Mutating a minibinder against a Sedimenticola SoxY domain

The starting design is a 64-residue minibinder that pairs its first and fifth strands with strands of its target, an Ig-like SoxY domain-containing protein from Sedimenticola.

Target sequence: MVASGLLVPTISHGKSIANAFEFRTVDEVLNELFETTTTTPSDEVTVVAPDIAENGTVVPVTIRTKLANIQSITIIAEKNPYPLAASFQMSNQTAGHIATRIKLGKTQDVWAVVSADGKLFTGKKQVKVTVGGCGG

Starting binder sequence: MARKLSARVEFDDDGNPVSARVYDEDADPDDVPPPKPPERVNPGVVAFKLVDEDGNEVIIYHRI

The two are predicted to dock like this:
Amino acid sequence: MVASGLLVPTISHGKSIANAFEFRTVDEVLNELFETTTTTPSDEVTVVAPDIAENGTVVPVTIRTKLANIQSITIIAEKNPYPLAASFQMSNQTAGHIATRIKLGKTQDVWAVVSADGKLFTGKKQVKVTVGGCGG
Amino acid sequence: MARKLSARVEFDDDGNPVSARVYDEDADPDDVPPPKPPERVNPGVVAFKLVDEDGNEVIIYHRI
């Protein structure tokens, strides 16, 4: 039976990822998702985001990566009260890019954490959040 | 032939994630799978369960 290879591990893995959204530090998030906090900065992981976000509630973020065999691409807002913004769980594909919008509570680095071949690679980009946009 | 899988989350005017899709960047637009709505995982998190053209699973967990 090969159908099990196509099924999402819905109970234990999905609960672990959902639990990571409740942690308040980057290290807790990384430990929950990957059982490690060890990452390697890499030029092959690029965070594309505006230098200045006028509205911190809808900041566009694109992650581009040249890495192959990707297990996941995770977006972290390091200074948010809950740093985990999104996690794209993949099936060892080569990624072109992933695109979303995230909330940034203030000026901070946005991290991309790419899990590839069992290793964690990171890229970071600072996004400045304007006070006027947040003040309404 | 290396396949480059791309993913996009779409948002409504209020900034809520409302659909997502995966696609091969080089695919004919007519061949791109339709977008999928979210499923709630917990009060502040949704998941988009997607399958690419080759049957590979992609699950996007996203904060609301």
């Amino acid at each position: 039976m090969v159908a099990s290879g196509l099924l999402v591990p819905t109970i234990s893995h999905g609960k672990s990822i959902a639990n990571a959204f409740e942690f308040r530090t980057v290290d807790e998030v990384l430990n929950e998702l990957f059982e490690t906090t060890t990452t390697t900065p890499s030029d092959e992981v690029t965070v594309v985001a505006p230098d200045i976000a006028e509205n911190g509630t809808v900041v566009p973020v694109t992650i581009r990566t040249k890495l192959a065999n990707i297990q996941s691409i995770t977006i972290i807002a390091e200074k948010n009260p809950y740093p985990l913004a999104a996690s794209f769980q993949m099936s060892n594909q080569t990624a072109g890019h992933i695109a979303t919008r995230i909330k940034l509570g203030k000026t901070q680095d946005v991290w991309a954490v790419v899990s590839a071949d069992g290793k964690l690679f990171t890229g970071k980009k600072q996004v400045k959040v304007t006070v006027g946009g947040c003040g309404g | 032939m290396a396949r480059k899988l791309s993913a996009r989350v779409e948002f409504d005017d209020d900034g809520n994630p409302v659909s997502a899709r995966v696609y091969d960047e080089d695919a004919d637009p007519d061949d791109v799978p339709p977008p999928k709505p979210p499923e709630r995982v917990n009060p502040g998190v949704v998941a988009f369960k997607l399958v690419d053209e080759d049957g590979n699973e992609v699950i996007i967990y996203h904060r609301i």

Every structure and binding outcome here comes from computation, not experiment.

On binder strand 1, L5, A7 and V9 make backbone hydrogen bonds along target T94 to A99, while F11 lies against target T100 and R101. Binder S6, Y23 and E25 hydrogen-bond to target H97. On strand 5, I59, Y61 and R63 pair with the target backbone at Q89, S87 and A85, and H62 hydrogen-bonds to target T100. Binder A7, V9 and I60 gather around target F88, and binder V45, Y61 and R63 meet F21 on a target helix.

1. K4->M/S6->T/E57->V/R63->Y scores about level with the starting design. V57 adds backbone pairing with target S91. Y63 still rests against target F21, Y82 and A85 but lacks arginine's hydrogen bonds to the F21 and L84 backbone, and T6 drops the bond to the target H97 backbone. Gains and losses may cancel.

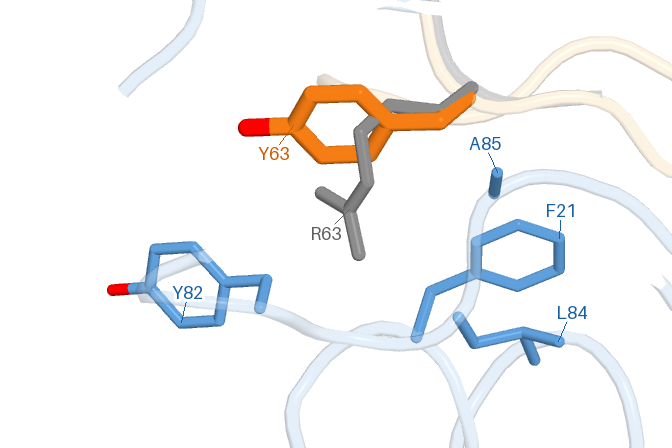
R63->Y, with the old side chain in gray, the new one in orange, and target F21, Y82, L84 and A85 in blue. These views use one predicted model apiece and draw its polar contacts as dashes; only those that persist from model to model count as bonds in the text.

2. N56->D makes no appreciable difference to the score. Aspartate is close to asparagine in shape and lies against target S91 in the same way, so a negative charge seems tolerated here.

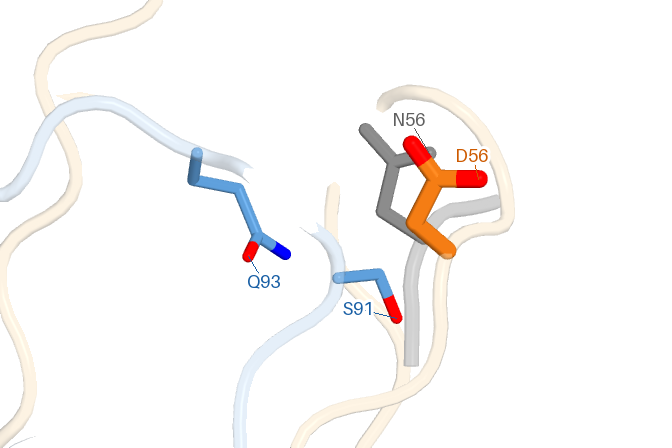
N56->D beside target S91 and Q93.

3. F11->Y is expected to be a weaker binder than the starting design. The ring stays against target T100 and R101 and even gains hydrogen bonds to them, while binder S6 and Y23 lose bonds to target H97. One possibility is that stripping water from the added hydroxyl costs more than its new bonds repay.

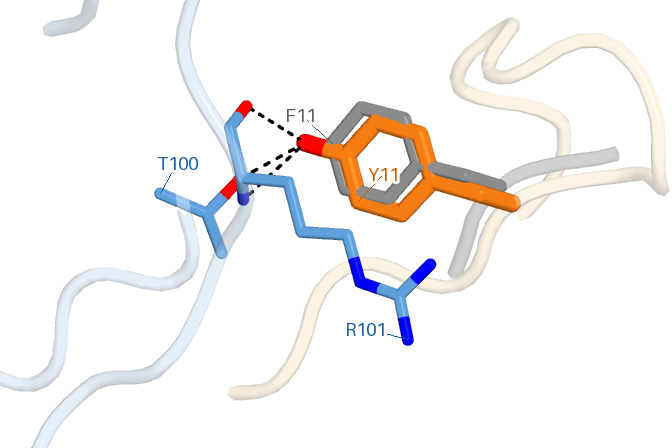
F11->Y with target T100 and R101.

4. With E57->A, the score is essentially unchanged. Alanine only grazes target Q89, M90 and S91, and the hydrogen bond from the binder backbone to S91 disappears. Neither that bond nor the glutamate appears essential.

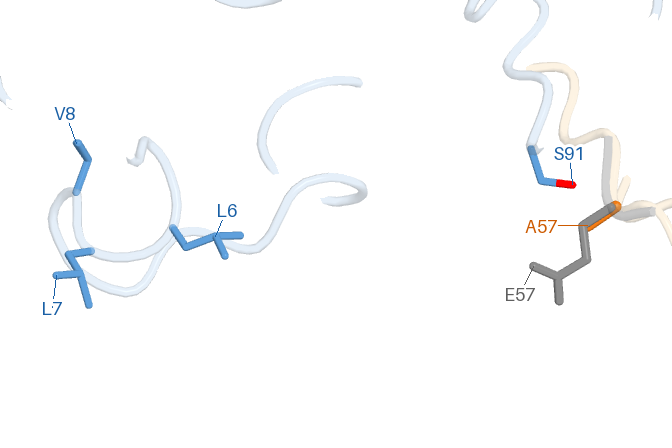
E57->A near target L6, L7, V8 and S91.

5. S6->V scores above the starting design and is carried forward as the best design so far. Valine gives up serine's hydrogen bonds to target H97 but stays packed against it, and neighboring binder L5 gains backbone pairing with H97. Valine's branched, nonpolar side chain favors strand geometry, which may steady this stretch.

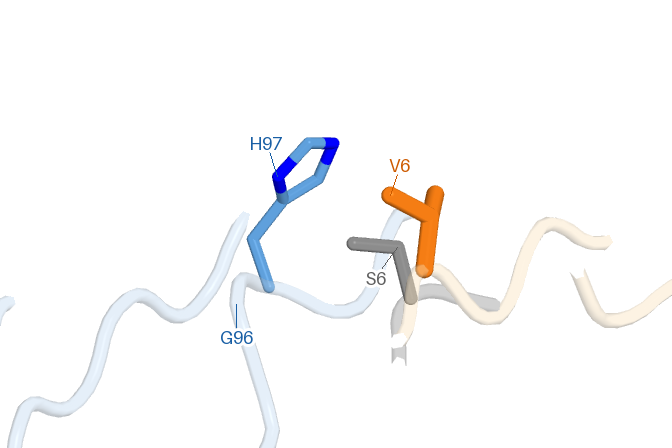
S6->V next to target G96 and H97.

6. K4->S/L5->E/I59->F/R63->Y roughly ties with the S6->V design. S4 lets go of target G96, E5 loses leucine's packing and backbone pairing, and Y63 again lacks arginine's side-chain bonds. F59 preserves the pairing with target Q89. New contacts, from binder V6 to target I98 and from the binder I64 backbone to target K103, may compensate.

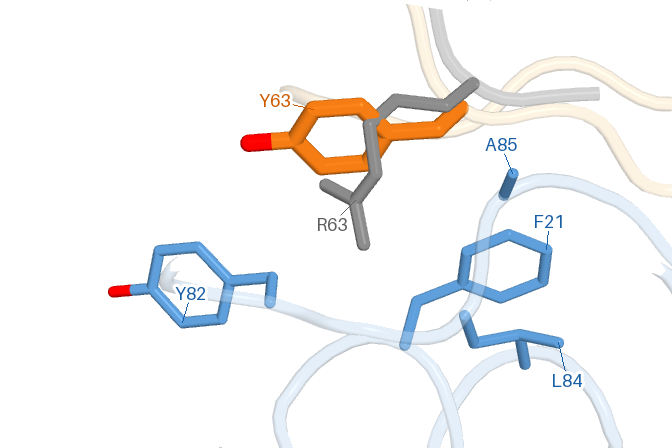
R63->Y among target F21, Y82, L84 and A85.

7. The mutant L5->F/R8->D/E25->W/I60->V scores below the best design so far. F5 spreads over target M90, T94, A95, G96 and I98, and W25 leans on target H97. However, D8 hardly reaches target A99, where arginine packs, and V60 offers target F88 a smaller side chain. Either shortening could outweigh the added aromatic contact, but neither is tested alone.

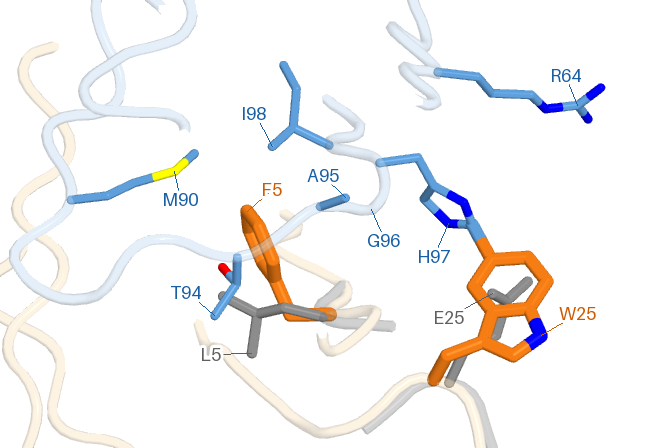
L5->F and E25->W with target R64, M90 and T94 through I98.

8. R8->K/R40->P/E57->F/H62->Q leaves predicted binding about where it is. K8 holds the contact with target A99, Q62 keeps a hydrogen bond to target T100 and adds one to the R101 backbone, and P40 is off the interface. F57 packs against target M90 and S91, a gain perhaps offset by the loss of backbone pairing at binder L5.

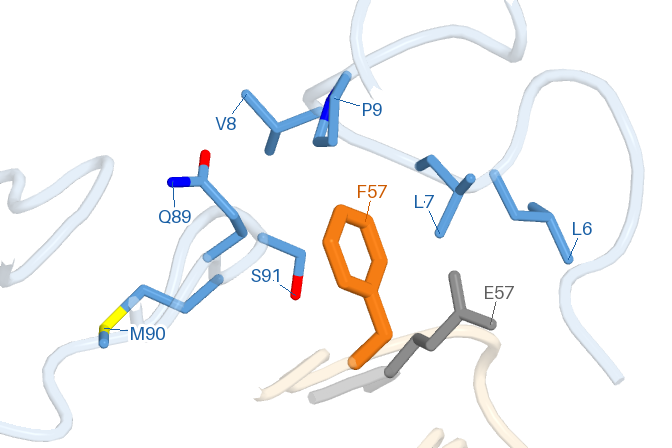
E57->F near target L6 through P9 and Q89 through S91.

9. V6->H/R8->V/V58->S/H62->F scores far below the best design so far. F62 still touches target A86 but cannot hydrogen-bond to T100, and nearby binder R63 loses its bond to target L84. V8 largely withdraws from target A99, H6 stays on target H97, and position 58 remains marginal. Lost polar contacts and lost reach are plausible causes, though they cannot be separated.

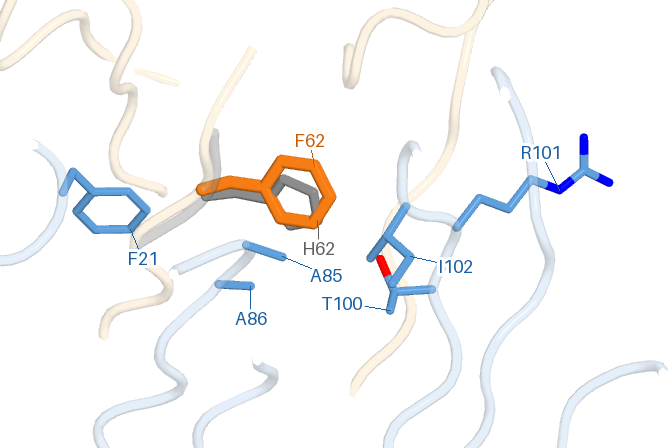
H62->F amid target F21, A85, A86, T100, R101 and I102.

10. K36->R scores on a par with the best design so far. The mutation preserves a positive charge in a binder loop where neither side chain makes lasting contact with the target.

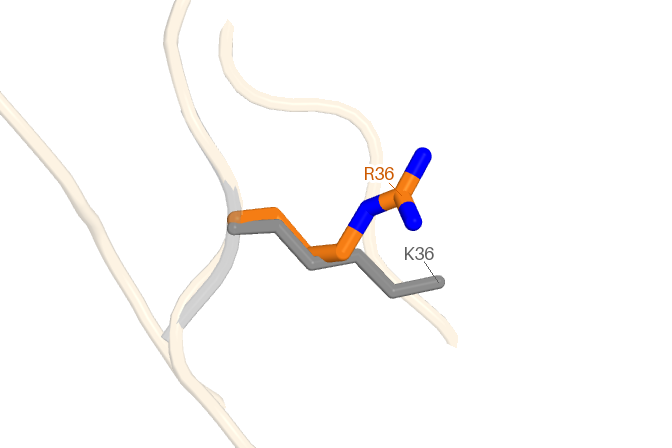
K36->R, with no target residue near enough to draw.

11. For E39->R, predicted binding holds steady. This position on binder strand 3 does not engage the target before or after, which probably explains why reversing its charge matters so little.

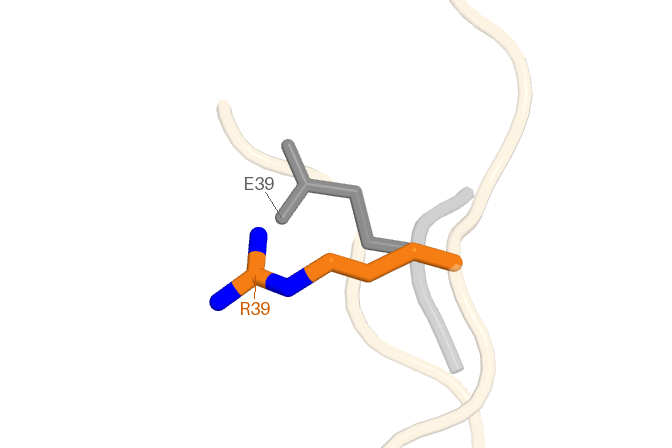
E39->R, with no target residue within drawing range.

12. N56->D, now on the S6->V background, again scores about the same as its parent. Both side chains merely brush target S91 and Q93, leaving little to gain or lose.

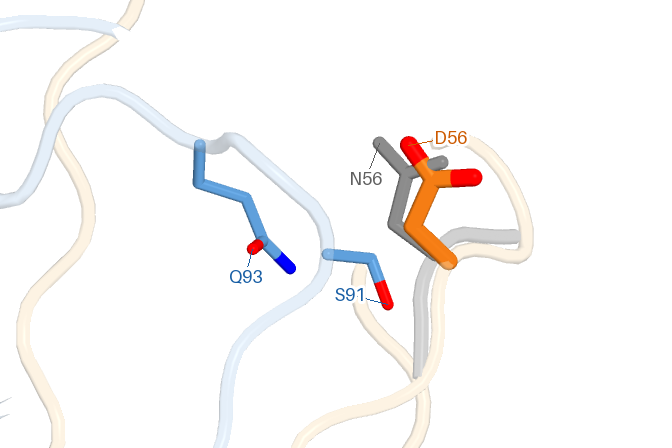
N56->D alongside target S91 and Q93.

13. A weaker binder than the best design so far is expected from L5->I/F11->Y/E57->V/I60->V. I5 touches target A95 but loses leucine's backbone pairing, while V57 gains pairing with target S91. Y11 sits on target T100 and R101 without hydrogen bonds, and V60 stays on target F88. Since F11->Y lowers the score alone, it is a likely contributor.

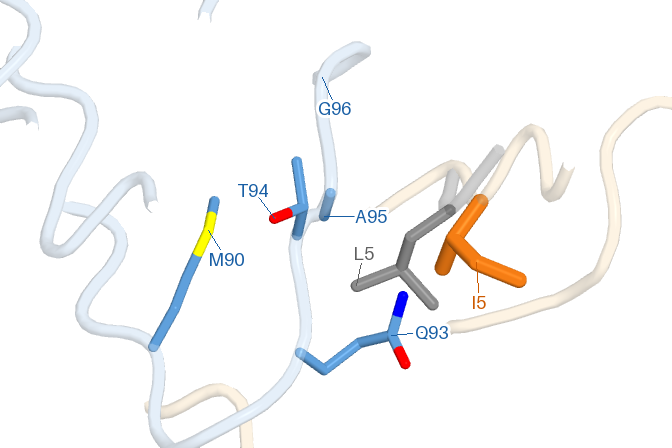
L5->I with target M90 and Q93 through G96.

14. K4->R/V32->L/E57->T/I64->Q is expected to be a stronger binder than the S6->V design and becomes the best design so far. T57 pairs with the backbone of target S91 and also hydrogen-bonds to that serine through its hydroxyl. The Q64 backbone bonds to target K103, which I64 only skims, and binder E25 regains its hold on target H97. R4 and L32 make no stable target contact, and binder L5 loses its backbone pairing. Better anchoring at both ends of strand 5 may explain the gain, but no single mutation can be credited.

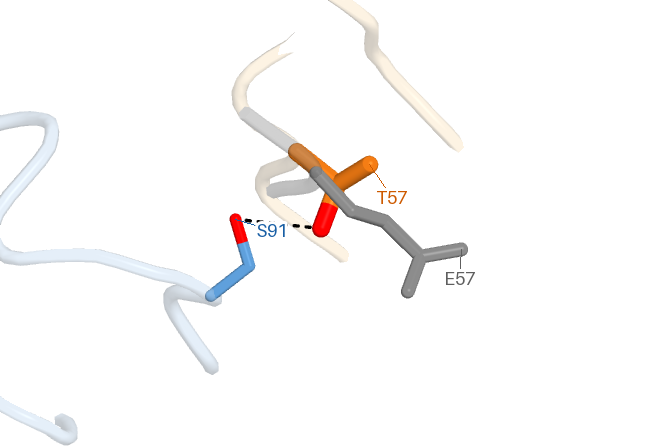
E57->T beside target S91.

15. E25->D/I60->L/Y61->D/R63->I scores far below the new best design so far. The mutant cannot be placed reliably on the target, so its contacts are unknown. It removes the Y61 ring that covers target G14, I17, F21 and Q89, along with the arginine that bonds to the target backbone. A carboxylate facing that largely nonpolar patch is one plausible problem.

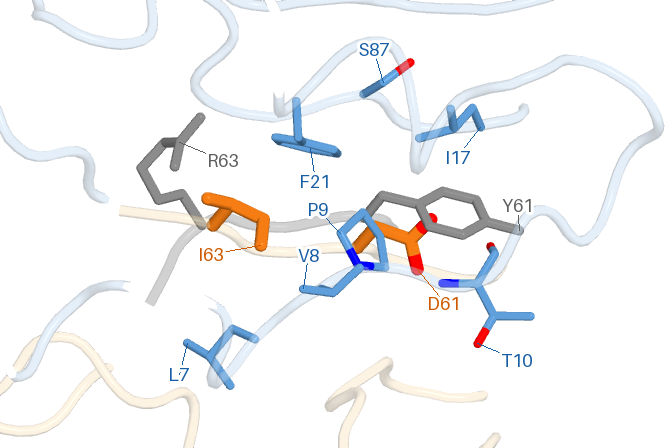
R63->I and Y61->D with target L7 through T10, I17, F21 and S87.

16. V6->T/F11->Y/I59->T/I60->T is expected to be a much weaker binder than the best design so far, and its modelled position is too uncertain to read contacts from. In the parent, these residues meet target H97, T100 and R101, Q89, and F88. Each mutation puts a hydroxyl on a formerly nonpolar side chain, which may make both binding strands costlier to bury.

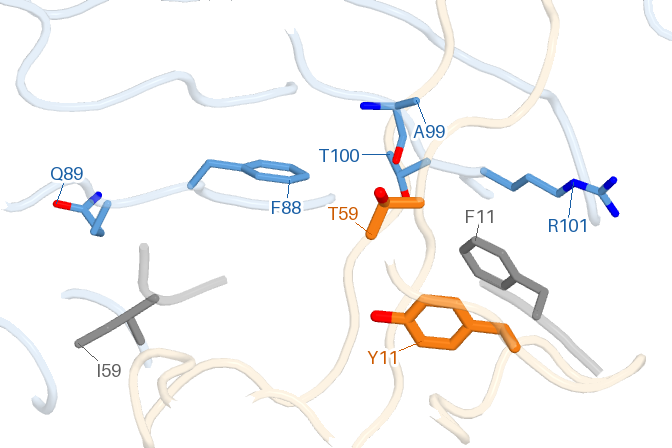
F11->Y and I59->T laid onto the earlier design's pose, with target F88, Q89, A99, T100 and R101.

The best design overall is mutant 14, which carries K4->R/S6->V/V32->L/E57->T/I64->Q. It scores above the starting design, and its interface is predicted with confidence.

Final binder sequence: MARRLVARVEFDDDGNPVSARVYDEDADPDDLPPPKPPERVNPGVVAFKLVDEDGNTVIIYHRQ

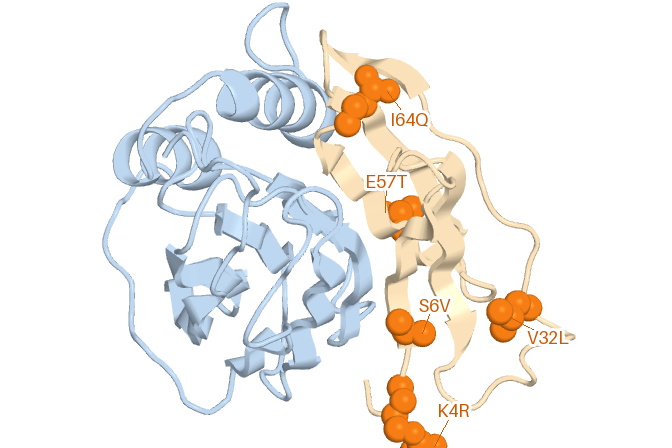
The final complex, with the target in pale blue, the binder in pale orange, and side chains that differ from the start as orange spheres.

The predictions favor a binder that pairs two strands with this target: binder positions 7 and 9 with target H97 and A99, and positions 57, 59, 61 and 63 with target S91, Q89, S87 and A85. In the best model, nonpolar A7, V9 and I60 surround target F88, while aromatic Y61 and long R63 cover target F21. Tyrosine at 63 also appears tolerated.

The clearest side-chain preferences, each isolated by a single mutation, are valine over serine at binder position 6, against target H97, and phenylalanine over tyrosine at 11, against target T100 and R101. Combined mutants suggest, less firmly, a long positive side chain at 8, a hydrogen-bonding one at 62, and threonine at 57 together with glutamine at 64. The mutations tried at 36, 39 and 56 offer no gain.

The predictions disfavor tyrosine at 11 and combinations that shorten position 8, replace I60, strip the ring from 61 or make 62 nonpolar. Extra hydrogen bonds do not by themselves raise the score, so they are best sought where they leave the nonpolar packing intact.